Client: The site on UreD, a urease accessory protein from Bacillales, mixes greasy side chains with charged ones. How does a 69-residue minibinder cover the first kind without stranding the second away from water?

The target sequence is: MSDWTGILELDAQKNQYGKTITKNVFFQGAFKVMRPVYHNRSNQPCYYLLNPGGGYLDGDTYRMRITVGEQAMVTLTTQSATKVYRTPTKHAYQEAEIFLQVGSHLQYLPDPLIAYKGASYYQKTIFRMDKGASLLYTDILTPGWSPDGEAFSYDSIRLKTEVYLENELIVFDHIHLNPHEKPMDSIGVMEGYTHLGSFLIVSEQSDVELEEKLVEVINDQSGKFKVGISQLAKAGLSIRVMANTTQLIERIFADCHSLVNKEWFGTEPNPLRKY

The starting binder is: MIKKLSKEQAVEAFLFGKDPDDGDDKYVVLIDKNGDFYVSDDIDEVNEDDIISVSFVNNGNSRYRFIEK

Here is the predicted structure of the unmutated complex.
């Protein structure tokens, strides 16, 4: 029998006045969501996820199920970086299944992942998108943390992301980093970079012109980084960044996010106020 | 099918989610214990412990852009 350390279920729906509201929320254990914030008087809630214990521990298991209703618009983020502490007996595990109903929009913008020395972490995220739904999803993987400052001191990071659009798989992204058993900074894996960022942009409005504008935005950035941009099987773009700081990746993603919001909605993104 | 990759091919597959052979199949990039890179077009035959990969389904077109600063 599965013994979840934390469970979160969230159902956000658009009401008759055009405001997205919480229709149902359930959480149990060490996985919670704050009351939504409506930045700048918008009709779009920003939900902040939090772990009351301040991080993921040995054997912790978290389950998240989120529904964004028809034409509803939601921002989902975290209150702070996801920290995974050492796991001497069993991987920490998180799974998320996120349903985007017809014409809905989700911006899922968590803070970076920080795996401590000796940590093993497995994360599985599935987005199931109906017709006309759109998704902006970012994540940032850091080199982790150790008392002596050594990068890649964690035992294992496994990140699985899948996106289905109208039941067709369009993103299949599996990353597994195991520094003690496979070289991280040699041959090709991280290429001497320490930070990995991913930005999925999924919408019927994703086209060659958007891609070209994103390339311009990224080319205007200063600093040392590598970026790959590719078309998805349909209806989107994938951006992957290698860099040496979280701040550089966040700046690149913030500028890309601003461009996409202008193109899709004619507005700037609402700021994410973090404490 | 499992095919060994050069370092350059592995980096492109990882960064772009690109099939190294310009195909439109799903693929998975692997690294073995010796640090050698491979690609497989059959995710069901791949050991998850060997995966460092990105795979994307492409409808017959590979479109990508690379930027290095």

Consultant: We can weigh each design against the incumbent, the best so far. All structures and outcomes here are computed, not measured in an assay. Residues numbered up to 69 are the binder's, and higher numbers are the target's.

Client: Take methionine in place of loop residue Asn58 and glutamine in place of strand residue Glu68. The start has no reliable placement, so their contacts are unknown. Would predicted binding remain the same?

Consultant: No, it would decrease. This design has no reliable placement either, so contacts cannot explain why.

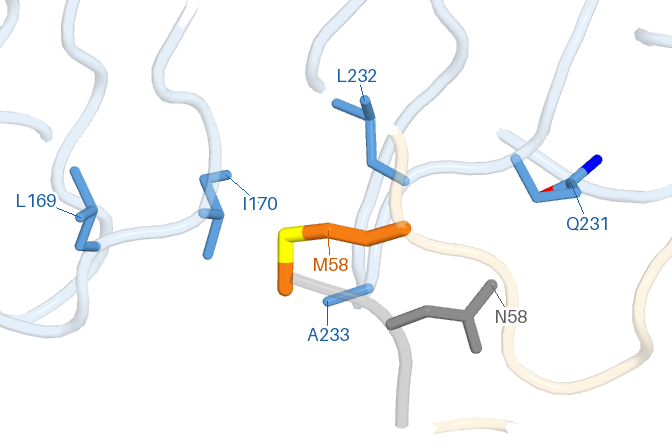
Methionine in place of Asn58 near Leu169, Ile170 and Ala233, with the old side chain gray, the new one orange and target residues blue. Dashes in these pictures mark polar contacts in a single prediction; some don't hold up in repeat predictions, and the text doesn't count them.

Client: How does leucine in place of Phe16, in the first helix and also without known contacts, alter modelled recognition?

Consultant: It improves greatly, and this becomes the incumbent. Leu16 rests against Gly228 and makes a backbone hydrogen bond to Ser230. A smaller side chain probably lets the helix settle against that target strand.

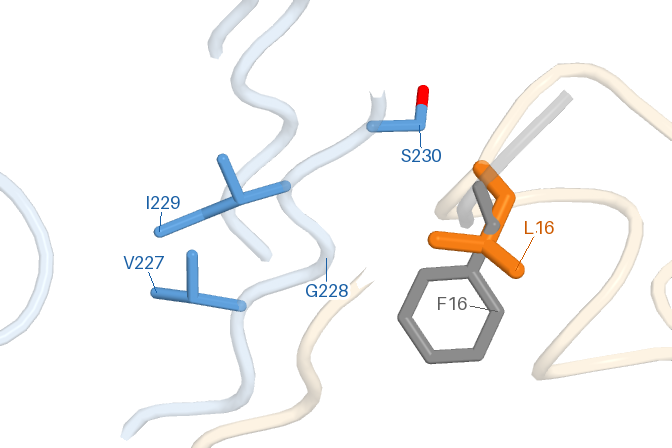
Leucine in place of Phe16, with Gly228 and Ser230.

Client: Neighbouring Leu15 lies against Lys226, Arg240 and Met242. Which direction does predicted binding move with tyrosine in its place?

Consultant: Sharply downward. The binder no longer docks convincingly, perhaps because a rigid ring cannot fit among those long side chains.

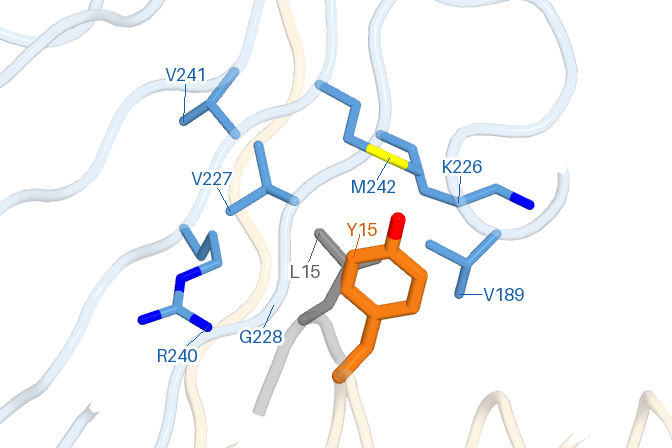
Tyrosine in place of Leu15, laid onto the earlier pose, with Lys226, Arg240 and Met242.

Client: Loop residue Tyr27 touches Phe172, and strand residue Phe37 covers Gly188 and Val189. Do tryptophan in place of Tyr27 and methionine in place of Phe37 weaken or strengthen predicted binding?

Consultant: They weaken it greatly. Met37 keeps the same partners, but Trp27 finds no lasting contact and Val54 also leaves Phe172. Uncovering that ring may be the cost, though either change could be responsible.

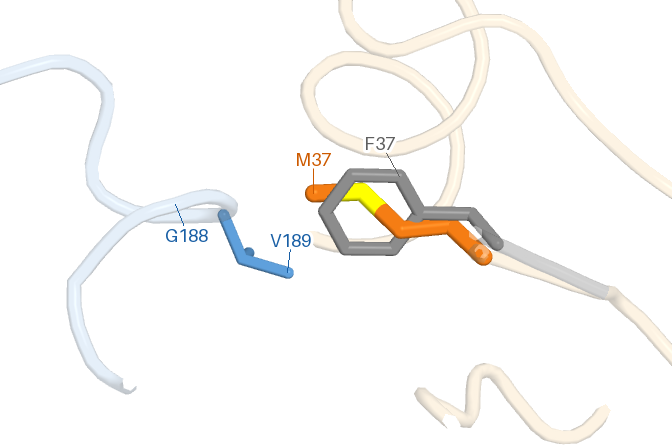
Methionine in place of Phe37, with Gly188 and Val189.

Client: Pair tryptophan in place of Tyr27 with phenylalanine in place of Leu30, a strand residue that grazes Val189. Would expected binding hold?

Consultant: No, it would fall steeply, with no dependable docking. Trp27 is a suspect in both designs, but it never appears alone.

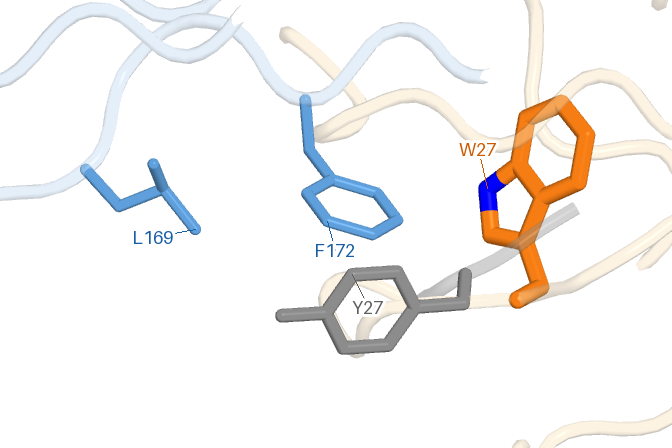
Tryptophan in place of Tyr27, with Leu169 and Phe172.

Client: Glu68 forms a salt bridge with Lys226. How does lysine in place of Glu68 alter modelled recognition?

Consultant: It is essentially unchanged, so the incumbent stays. Lys68 still lies against Lys226 despite the like charges, while Ser55 gains hydrogen bonds to Asp173 and Arg240. The bridge may be dispensable, or those bonds may compensate.

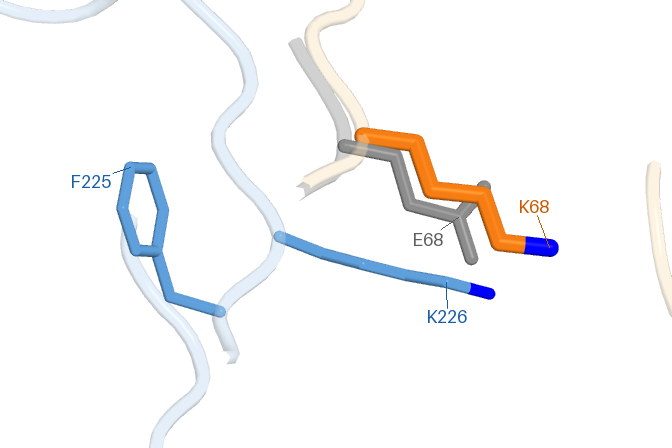
Lysine in place of Glu68, with Phe225 and Lys226.

Client: Strand residue Val54 touches Phe172 and pairs its backbone with His174. Where does predicted binding go with threonine in place of Val54 and phenylalanine in place of Leu15, beside Met242?

Consultant: Far downward, and the placement becomes uncertain. A ring at 15 may crowd the site as tyrosine seems to, but threonine's added polarity could also hurt.

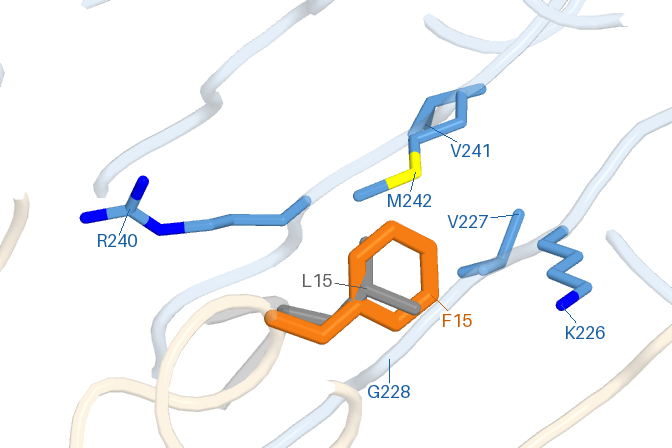
Phenylalanine in place of Leu15, with Lys226, Arg240 and Met242.

Client: Phe56 touches Phe172, while Ile67 meets Val215, Ile218 and Asn219. These strand residues also pair backbones with Phe172 and Val227, respectively. Do tryptophan in place of Phe56 and tyrosine in place of Ile67 weaken or strengthen modelled binding?

Consultant: They weaken it severely, leaving no trustworthy arrangement. Extra bulk at either position could pry the paired strands apart.

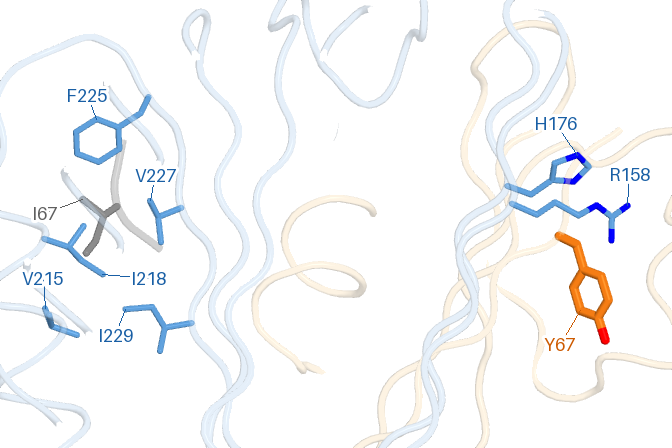
Tyrosine in place of Ile67, laid onto the earlier pose, with Val215, Ile218 and Val227.

Client: Consider phenylalanine in place of Leu16, at Gly228, and aspartate in place of Glu48, whose loop makes a salt bridge to Arg158. Would predicted binding stay level?

Consultant: No, it would drop heavily, and convincing docking disappears. Phe16 could account for that alone, since the start has the same problem, so the shorter acid's effect is unknown.

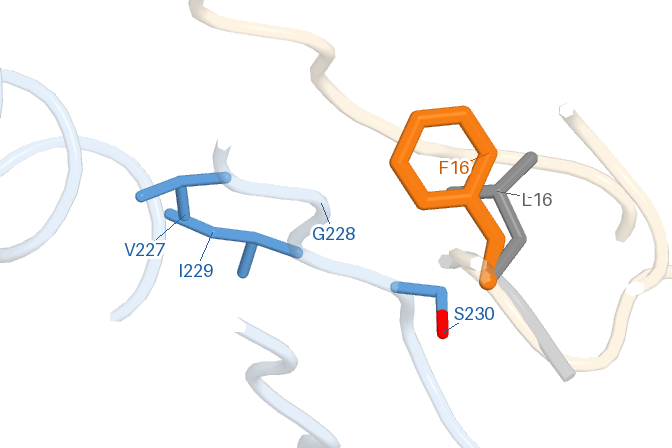
Phenylalanine in place of Leu16, with Gly228 and Ser230.

Client: Loop residue Lys18 brushes Ser230 and Gln231. How do serine in place of Lys18 and tyrosine in place of Phe56, on Phe172, alter modelled recognition?

Consultant: It worsens greatly. Ser18 loses touch, while Tyr56 meets Leu169 and Phe172. New contacts appear elsewhere, but Val11 leaves Val189, Phe14 leaves Ile175 and Tyr27 leaves Phe172. The binder apparently shifts, and neither change can be singled out.

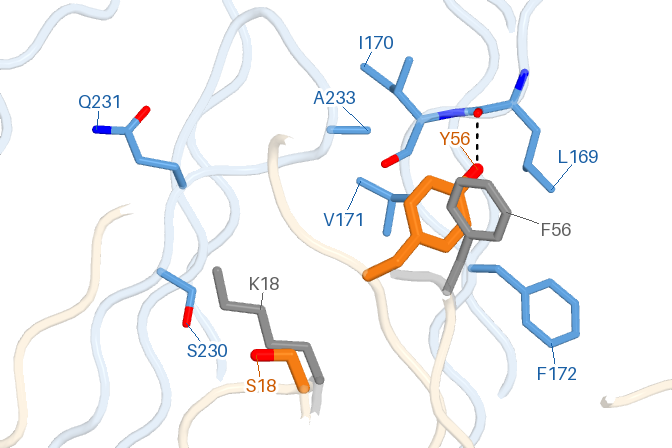
Tyrosine in place of Phe56 and serine in place of Lys18, with Leu169, Phe172, Ser230 and Gln231.

Client: Helix residue Phe14 reaches Ile175, Val189 and Leu196, with a backbone hydrogen bond to Arg240. Which way does expected binding move with leucine in its place?

Consultant: Steeply downward. Leu14 retains Val189 and the hydrogen bond but misses Ile175 and Leu196. Despite gains elsewhere, Val11, Leu16 and Tyr27 lose contacts too. This hydrophobic patch seems to need the ring's reach.

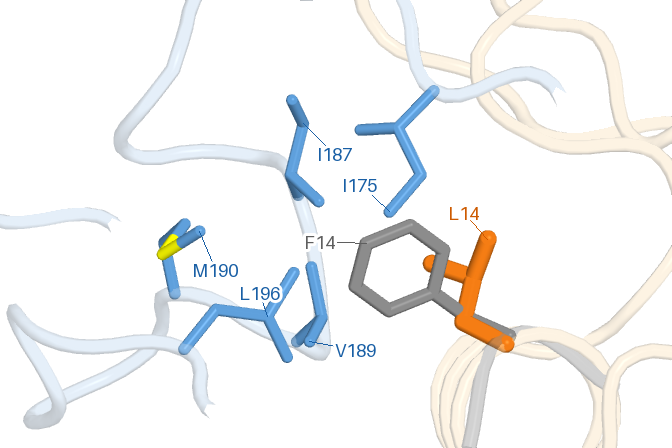
Leucine in place of Phe14, with Ile175, Val189 and Leu196.

Client: In one loop, Val57 has no consistent partner and Asn58 touches Ala233. Do tyrosine in place of Val57 and arginine in place of Asn58 weaken or strengthen predicted binding?

Consultant: They strengthen it, giving a new incumbent. Tyr57 contacts Val171, Ser230, Leu232 and Ser238, hydrogen bonding to the last. Arg58 adds a salt bridge to Glu168 and backbone bonds to Ile170 and Ala233, and Ser55 bonds to Asp173. The longer side chains plausibly fill unused space, though their shares cannot be separated.

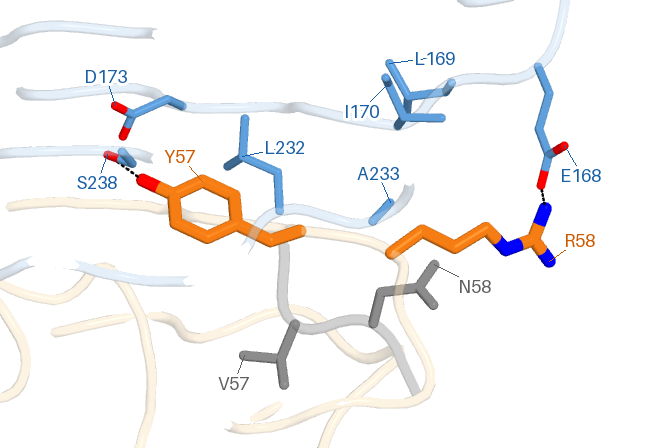
Tyrosine in place of Val57 and arginine in place of Asn58, with the old binder laid onto the new pose near Glu168, Leu232 and Ser238.

Client: Helix residue Lys7 skims Gly188 and Glu191, and strand residue Phe66 skims Lys226 and Val227. With serine in place of Lys7 and leucine in place of Phe66, would modelled binding remain the same?

Consultant: Yes, roughly, and neither change is kept. Ser7 loses contact and Leu66 only grazes Val227 and Gly228. Both positions seem peripheral here.

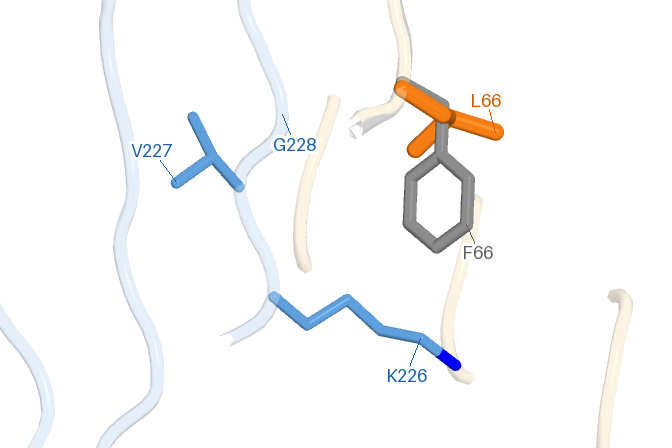
Leucine in place of Phe66, with Lys226, Val227 and Gly228.

Client: Arg58 holds Glu168, Ile170 and Ala233, while strand residue Tyr64 brushes Ile229 and Ser230. How do proline in place of Arg58 and arginine in place of Tyr64 alter predicted recognition?

Consultant: It improves, and both enter the incumbent. Pro58 gives up the salt bridge and backbone bonds to nestle against Leu169 and Ile170, while Arg64 stays marginal. Leu15 gains Val227, Leu16 gains Ile229 and Asn61 gains Gln231. Proline may stiffen the loop usefully, though Arg64 could contribute.

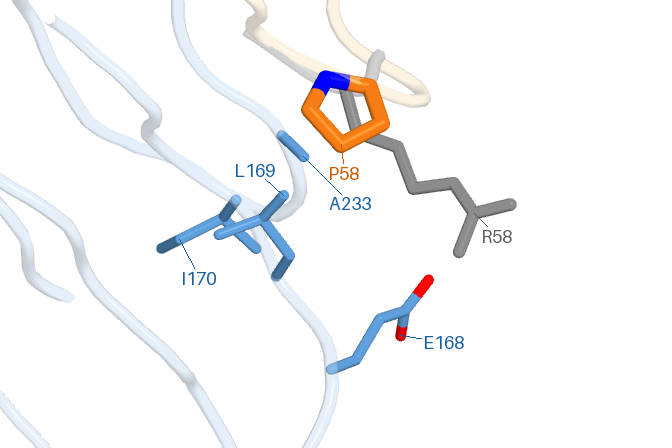
Proline in place of Arg58, with Glu168, Leu169, Ile170 and Ala233.

Client: Lys7 now hydrogen bonds to Gly188's backbone. Which direction does predicted binding move with serine in place of Lys7 and arginine in place of Pro58, beside Leu169 and Ile170?

Consultant: Strongly downward. Ser7 bonds to Glu191, and Arg58 regains Glu168 and Ala233. Other contacts form, but Leu16 leaves Ile229, Lys18 leaves Ser230 and Asn61 leaves Gln231. Since Ser7 is tolerated in an earlier pairing, losing proline is the likelier cause.

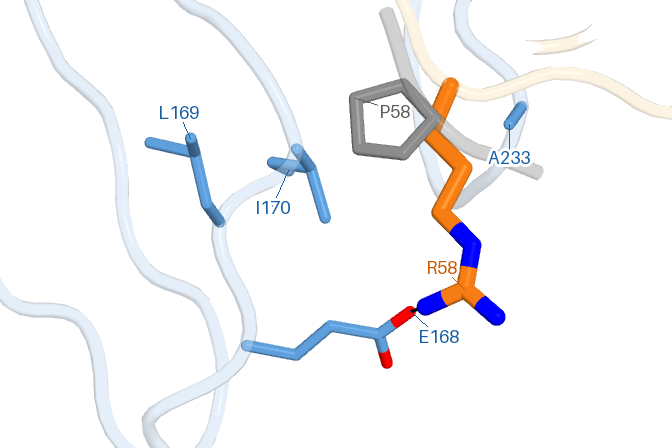
Arginine in place of Pro58, with Glu168, Leu169, Ile170 and Ala233.

Client: Do tyrosine in place of Pro58, again by Leu169 and Ile170, and tyrosine in place of Asn61, a loop residue against Gln231, weaken or strengthen expected binding?

Consultant: They weaken it greatly. Tyr58 only grazes Ala233 and Lys234, and Tyr61 hardly reaches Gln231. Lys7 gains a salt bridge to Glu191, but Val11 leaves that residue and Leu15 leaves Val227. Either ring might disturb the loop's shape.

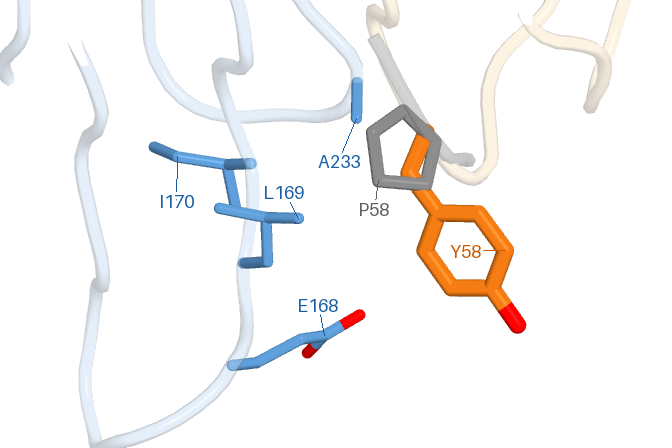
Tyrosine in place of Pro58, with Leu169, Ile170 and Ala233.

Client: Which design comes out best overall?

Consultant: The one carrying Leu16, Tyr57, Pro58 and Arg64. It is predicted to bind far better than the start, with a confidently modelled interface.

Its sequence is: MIKKLSKEQAVEAFLLGKDPDDGDDKYVVLIDKNGDFYVSDDIDEVNEDDIISVSFYPNGNSRRRFIEK

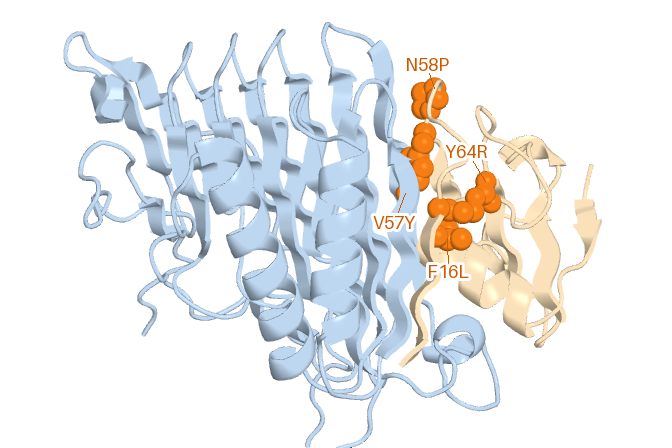
The final complex, with the target pale blue, the binder pale orange and side chains that differ from the start as orange spheres.

Client: So what does this target want?

Consultant: The predictions favor a closely fitted helix: an aromatic ring at 14 for Ile175, Val189 and Leu196, and leucines at 15 and 16 along the strand from Lys226 to Ile229. Two binder strands pair backbones with the target, around Val54 and Phe56 and around Arg65 and Ile67, with Val54 and Tyr27 covering Phe172 and Ile67 against Val215 and Ile218. Between those strands, the predictions favor tyrosine at 57 near Val171 and Leu232, and compact proline at 58 against Leu169 and Ile170, although both arrive with companion changes.

Avoid rings at 15 and 16, and avoid shrinking Phe14. Be wary of extra bulk at 27, 56 and 67, where the evidence comes only from paired changes. The salt bridges from 58 and 68 look negotiable, so the predictions favor putting hydrophobic fit and backbone pairing first.